Client: What chemical problem does this site on ribosomal protein bL9 from Renibacterium salmoninarum pose for a minibinder?

The target is MAKIILTHEVTGLGAAGDVVEVKNGYARNYLLPRGFALTWTKGGEKQVESIKAARAAREHASVEAAQAQAAKLSSTPVRLEVKAGDSGRLFGTVKAEDVAKAVEAAGLGSIDKRKVEIPAHIKSVGKYQANVRLHEDVSAVIDLNVVAGK

The starting binder is SISDEIERVLREIRRRLARARSRFLRERYRREGERIREPWELARLIADVEVESEAAAEERREIAELFAEVNFLQPQRVAELNRQQ

A model of the two together, with the target as the first chain:
């Protein structure tokens, strides 16, 4: 058995900061080489505190990155080309995947299509707004410019 | 979906273990690992195999990278399933 401190969440074992005992092979050949854990040492309470502080700092940085992306999305209209008739009426439907692809093509970063909310009433070309969740606490409004492509 | 991606990676893991060049990895998988359903239990089993050569250790490490990918995806799958209720 090896006593280790987790530095990341490991399914079936624990979360960052947890001190656990595991079989030597599991530590030596998986947890330690993958960077999921550190070896426990005497005075390990300081290691646990340091790991928990690093976890909190990573969460803060992740929120900041999401806020920066949200600002870009809110300030930059996203062009979305669709098939439409002479009247501007759409021949198909606008999918969350289409929005995510348009955002990435515009250089505004990657977004998760499953976290995109599209108004159900997009039936013609025009300007619309969609919502996207970028982080647990961060969302953005995307200004869509739906245009006819040919 | 995240669930489909996890299943794809797990299928690849199992294919590599069944066809592993390392006899020790292949035999442990067939004897014990085939029945294990939880990815983290399988990862623990395979990591604990004492292998016959450095080439076999490299093979185990390559498979461990796939297990690590599943570990990163599991919390995201749980979050996705909760949102779909």

Consultant: The binder must cover aromatic rings while satisfying the polar groups around them. The target presents Tyr26, Asn29, Tyr30 and Arg34 on a helical stretch, flanked by loops carrying Glu9 to Leu13, Lys23 and Phe36. All structures and effects here come from computational prediction, and none is measured.

Client: The first step changes binder phenylalanine 67 to leucine. Phe67 lies against target Tyr30, with a backbone hydrogen bond to it. Does this loosen the hold?

Consultant: Yes, the predicted hold is greatly reduced. No reliable binding arrangement emerges, perhaps because leucine cannot replace the contact between two rings.

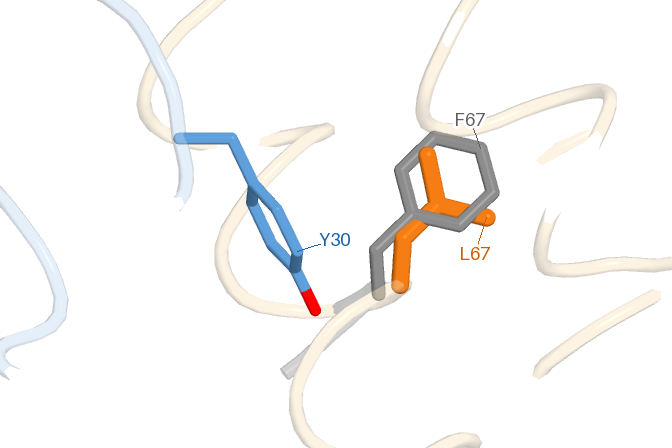
Phenylalanine 67 to leucine near target Tyr30, with the old side chain gray, the new one orange and target residues blue. The close-ups each come from a single predicted structure, whose polar contacts are dashed; some don't hold up in repeat predictions, and the text doesn't count them.

Client: Binder Ala64 also touches target Tyr30. How does alanine 64 to leucine affect recognition?

Consultant: Predicted recognition improves, and Leu64 is carried forward. It reaches target Asn29 as well as Tyr30, so it probably fills space that alanine's methyl group leaves empty.

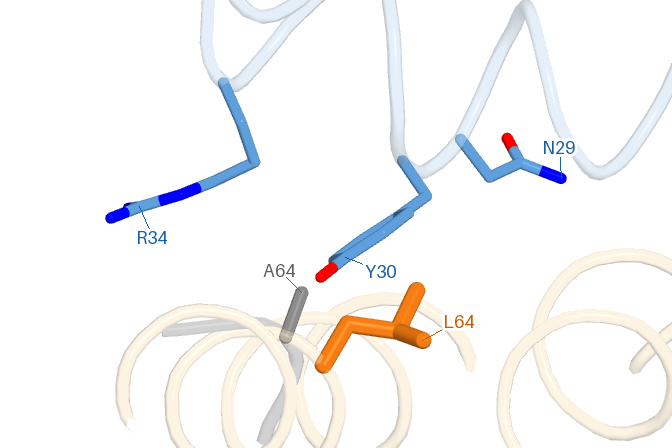
Alanine 64 to leucine, with target Asn29, Tyr30 and Arg34.

Client: Binder Ala43 only grazes target Tyr26. Does binding survive alanine 43 to methionine intact?

Consultant: No, predicted binding weakens sharply. The binder has no dependable placement, which suggests there is too little room here for a long side chain.

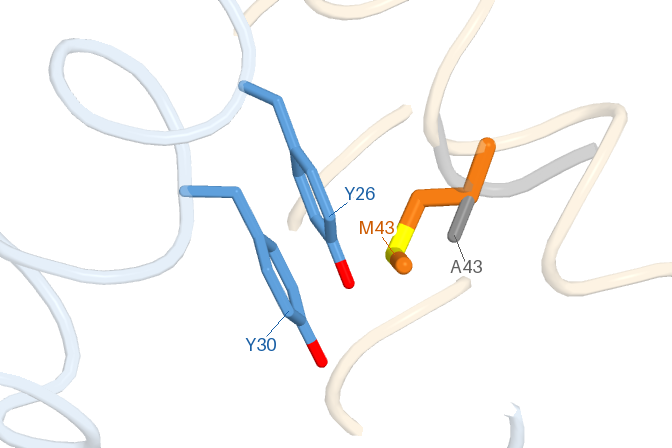
Alanine 43 to methionine, with target Tyr26 and Tyr30.

Client: Binder Arg44 rests on target Tyr26. Does arginine 44 to glutamate outperform the best design so far?

Consultant: No, predicted performance is on par, so Arg44 stays. Glutamate keeps the Tyr26 contact and adds target Lys23, but reversing the charge brings no net benefit in this design.

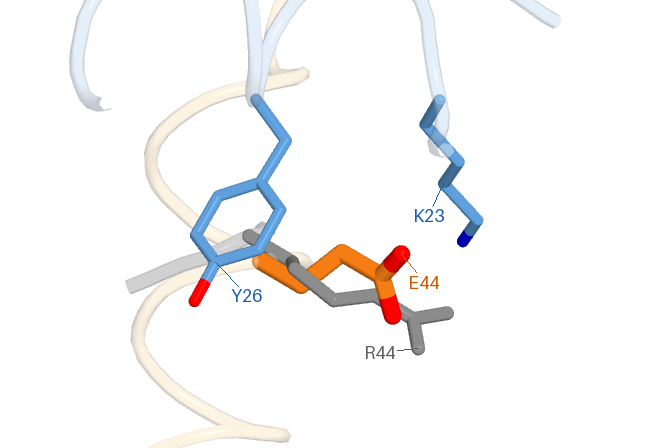
Arginine 44 to glutamate, with target Lys23 and Tyr26.

Client: Binder Arg83 sits near another positive charge, target Arg133. Does arginine 83 to glutamine reduce the hold?

Consultant: No, the modelled hold is essentially unaffected, and the substitution is set aside. Glutamine just brushes Arg133, so any repulsion it relieves is probably minor.

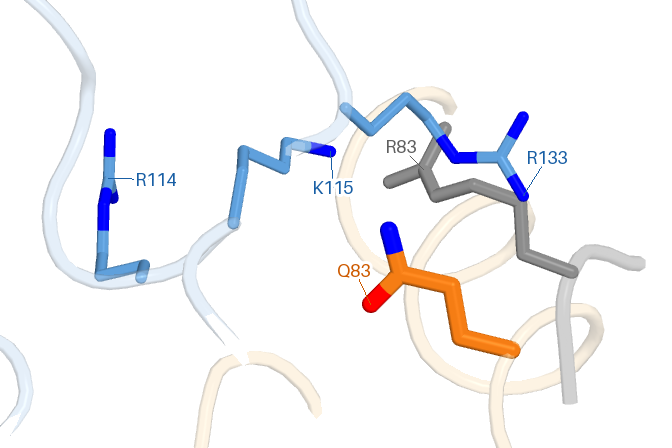
Arginine 83 to glutamine, with target Arg114, Lys115 and Arg133.

Client: Returning to binder Arg44, against target Tyr26, what does arginine 44 to threonine do to recognition?

Consultant: Predicted recognition suffers. Threonine touches target Lys23 and Tyr26, as glutamate does, but its short, branched side chain may cover the ring less well than either longer residue.

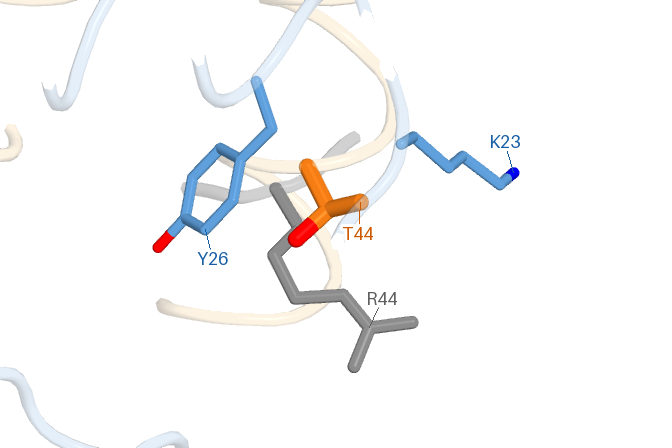
Arginine 44 to threonine, with target Lys23 and Tyr26.

Client: Binder Glu50, in a loop, has no lasting target contact in the best design so far. Does binding survive glutamate 50 to aspartate?

Consultant: Yes, it is predicted to stay intact, with no gain to carry forward. Aspartate keeps the charge and likewise finds no regular partner.

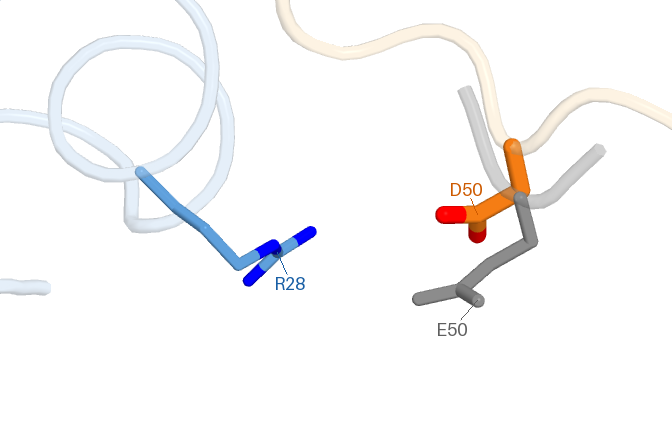
Glutamate 50 to aspartate, with target Arg28.

Client: Binder Ala68 touches target Phe36 and has a backbone hydrogen bond to Tyr30. Does alanine 68 to phenylalanine beat the best design so far?

Consultant: No, it is predicted to underperform badly. No convincing complex forms, probably because the helix lies too close to the target to admit a ring.

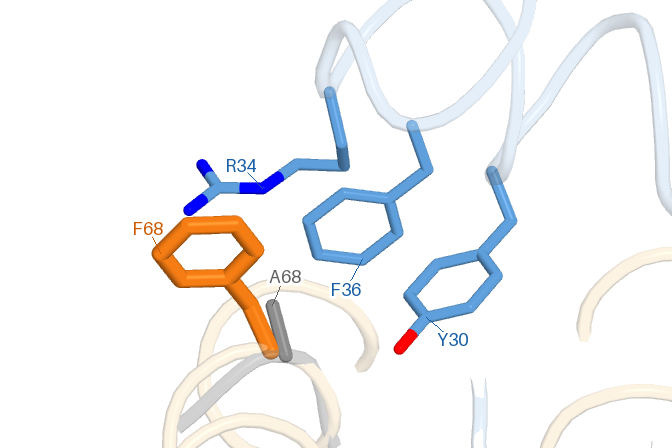
Alanine 68 to phenylalanine, with target Tyr30, Arg34 and Phe36.

Client: At that same contact with target Tyr30 and Phe36, does alanine 68 to leucine reduce the hold?

Consultant: Yes, the computed hold falls steeply, again without a trustworthy placement. An aliphatic replacement fails like the aromatic one, which points to size as the problem.

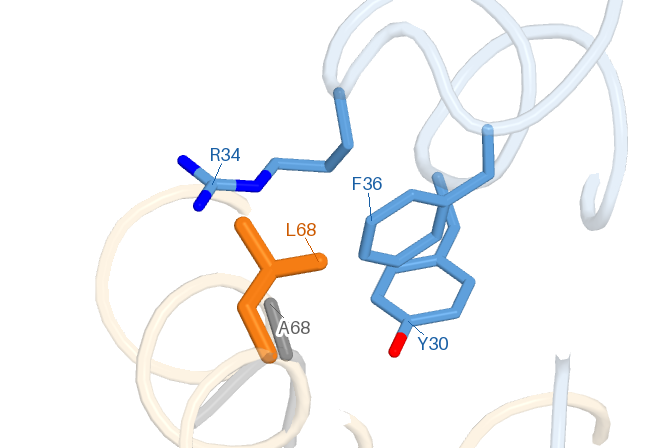
Alanine 68 to leucine, with target Tyr30, Arg34 and Phe36.

Client: With Leu64 present, binder Phe67 still leans on target Tyr30. How does phenylalanine 67 to leucine affect recognition now?

Consultant: Predicted recognition suffers, so Phe67 stays. Leucine scarcely reaches Tyr30, which binder Ala43 now touches. Binder Ala68 loses target Phe36, and binder Asn71 loses its hydrogen bonds to the target backbone at Glu9 and Thr11. The ring may therefore help seat this whole stretch of helix.

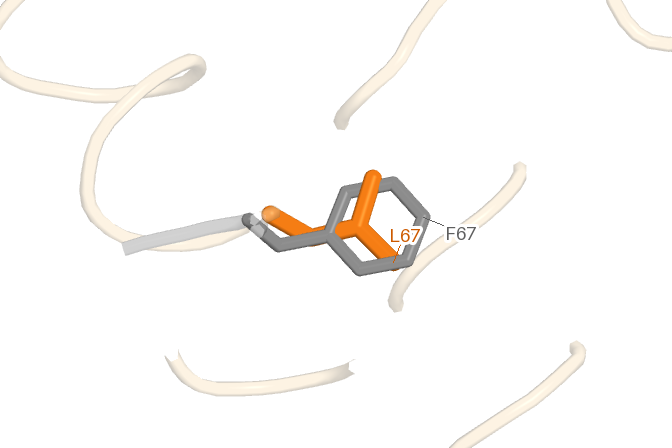
Phenylalanine 67 to leucine, with no target residue close enough to draw.

Client: Binder Arg60 lies against target Asn29 and hydrogen-bonds to it. Does binding survive arginine 60 to glutamate intact?

Consultant: No, predicted binding is far weaker, with no settled arrangement. Glutamate is shorter and cannot donate hydrogen bonds as arginine does, which may cost it Asn29.

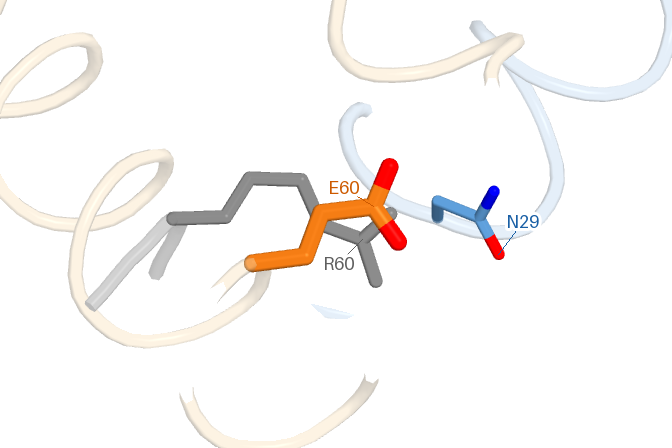
Arginine 60 to glutamate, with target Asn29.

Client: Binder Glu65 currently rests against target Arg34. Does glutamate 65 to aspartate outperform the best design so far?

Consultant: Yes, it is predicted to bind better, and Asp65 joins Leu64. It forms a salt bridge with Arg34, so the shorter side chain seems to position its negative charge more usefully.

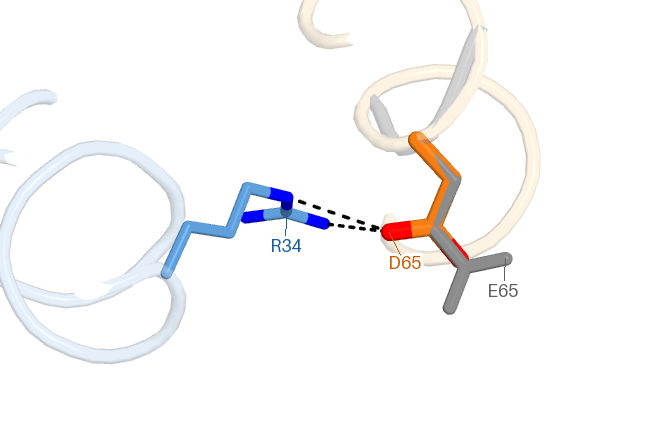
Glutamate 65 to aspartate, with target Arg34.

Client: Binder Glu58 has no consistent partner on the target. Does glutamate 58 to arginine loosen the hold?

Consultant: No, the expected hold is about the same, and Glu58 stays. Arginine finds no partner either, which probably explains why the charge matters little.

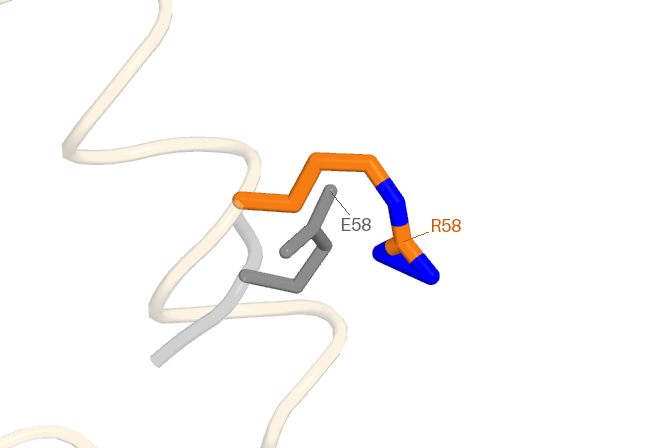
Glutamate 58 to arginine, with no target residue close enough to draw.

Client: Binder Arg44 now touches target Tyr26 and hydrogen-bonds to the backbone of Gly12. How does arginine 44 to glutamate affect recognition at this step?

Consultant: Predicted recognition improves, and Glu44 is kept. It lies against target Lys23 and Tyr26 and hydrogen-bonds to the Lys23 backbone. The binder shifts, its Trp40 trading target Thr11 for Leu13 and a hydrogen bond to the Gly12 backbone. Binder Asp48 settles against target Gly25, while binder Asn71 gives up a hydrogen bond to target Thr11. Since this substitution is neutral without Asp65, its benefit appears to depend on that change.

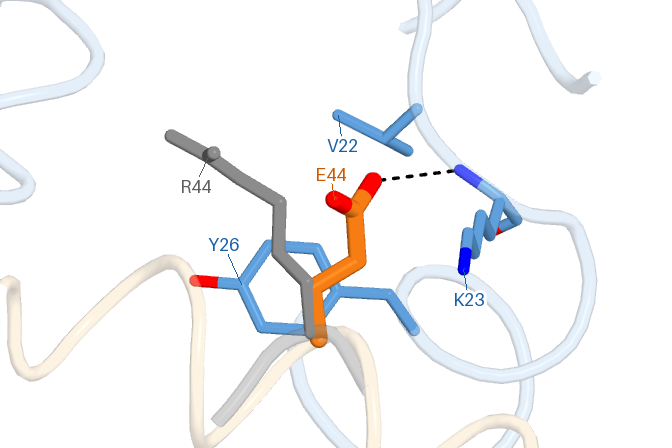
Arginine 44 to glutamate, with target Val22, Lys23 and Tyr26.

Client: Binder Asn71 still hydrogen-bonds to the target backbone at Glu9 and Thr11. Does binding survive asparagine 71 to tyrosine intact?

Consultant: No, modelled binding weakens greatly. Tyrosine touches target His8, Glu9 and Phe36 and keeps the Glu9 bond, but drops the Thr11 bond. The binder moves, its Ala68 losing packing against target Tyr30 and its Gln74 against target Thr11. A compact amide probably fits this loop better.

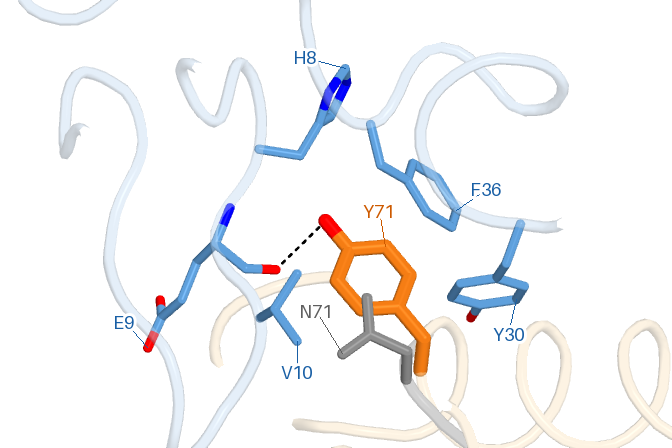
Asparagine 71 to tyrosine, with target His8, Glu9, Val10, Tyr30 and Phe36.

Client: Binder Asn82 makes no persistent target contact. Does asparagine 82 to valine beat the best design so far?

Consultant: No, it is predicted to fall far short. Valine makes no lasting contact either, yet the binder shifts. Its Trp40 loses target Leu13 and the Gly12 bond, and its Glu44 loses the Lys23 bond, although contacts with target Thr11 return. Local contacts do not explain the shift.

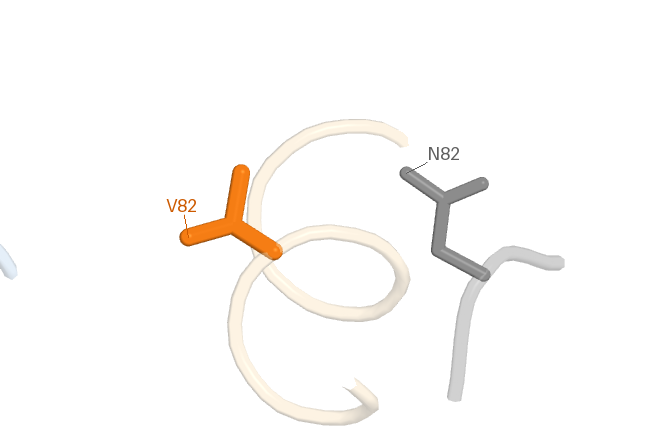
Asparagine 82 to valine, with no target residue close enough to draw.

Client: Binder Leu64 covers target Asn29 and Tyr30. Does leucine 64 to tyrosine reduce the hold?

Consultant: Yes, the predicted hold is much reduced. Tyrosine touches the same residues, but the binder moves, and its Trp40 and Glu44 lose their bonds to the target backbone. Leucine seems to fill a space that tyrosine overfills.

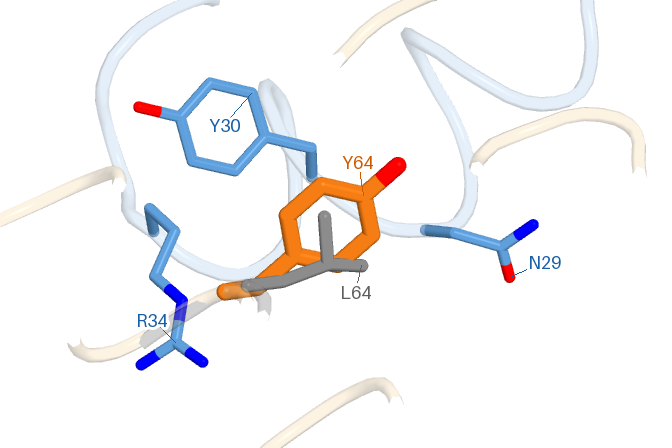
Leucine 64 to tyrosine, with target Asn29, Tyr30 and Arg34.

Client: Binder Asp48 touches target Lys23 and Gly25, hydrogen-bonding to the latter's backbone. What does aspartate 48 to tyrosine do to recognition?

Consultant: Computed recognition suffers severely. Tyrosine retains only Lys23, and in the shifted binder Trp40 and Glu44 again lose their hydrogen bonds, despite some new contacts elsewhere. A small carboxylate probably suits the exposed backbone near the start of the target helix.

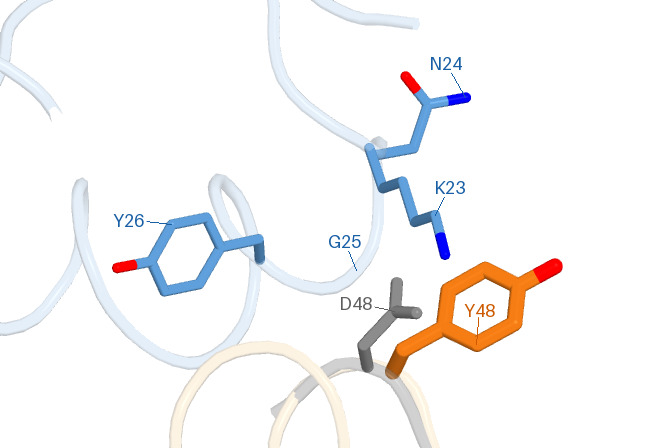
Aspartate 48 to tyrosine, with target Lys23, Asn24, Gly25 and Tyr26.

Client: Gln85, at the binder's tail, has no regular target contact. Does binding survive glutamine 85 to aspartate intact?

Consultant: No, predicted binding weakens. Aspartate also lacks a partner, but the binder shifts, regaining contacts with target Thr11 while its Trp40 loses the bond to target Gly12. The contacts leave the cause unclear.

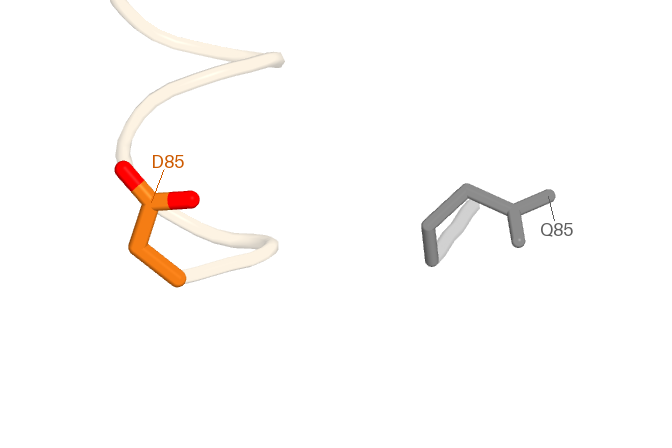
Glutamine 85 to aspartate, with no target residue close enough to draw.

Client: Which design is best overall?

Consultant: The one combining alanine 64 to leucine, glutamate 65 to aspartate and arginine 44 to glutamate. It is predicted to bind far better than the start, with a confidently modelled interface.

Its sequence is SISDEIERVLREIRRRLARARSRFLRERYRREGERIREPWELAELIADVEVESEAAAEERREILDLFAEVNFLQPQRVAELNRQQ

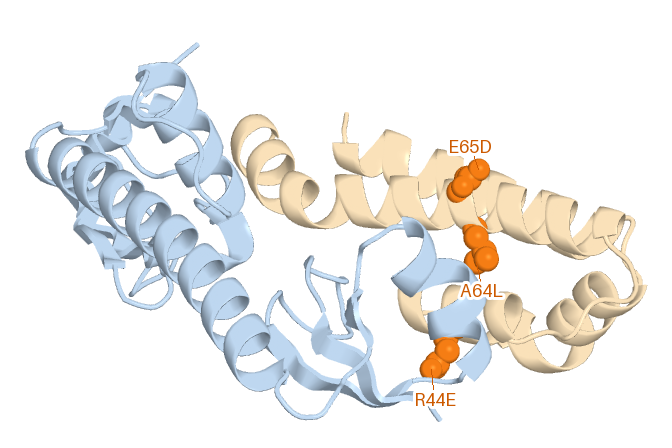
The whole final complex, with the target pale blue, the binder pale orange and side chains that differ from the start as orange spheres.

Client: What does this target want from a binder?

Consultant: The predictions favor two binder helices fitted closely around the target's tyrosines. On one, a medium-sized hydrophobic Leu64, an aromatic Phe67 and a tiny Ala68 surround target Tyr30. Polar residues flank them: the long Arg60 meets target Asn29, the short, acidic Asp65 pairs with target Arg34, and the Asn71 amide bonds to the target backbone at Glu9 and Thr11.

On the other helix, small Ala43 and Ala47 sit by target Tyr26, while Trp40, Glu44 and Asp48 bond to the target backbone at Gly12, Lys23 and Gly25, respectively. Glu44 is favored once Asp65 is present. Trp40 and Ala47 are never varied, so their roles rest on contacts alone.

The predictions disfavor added bulk at binder positions 43 and 68, tyrosine at 48, 64 or 71, threonine at 44, leucine at 67 and glutamate at 60. The substitutions at 50, 58 and 83 make little difference, but those at 82 and 85 warn that a residue without a target partner is not always free to change.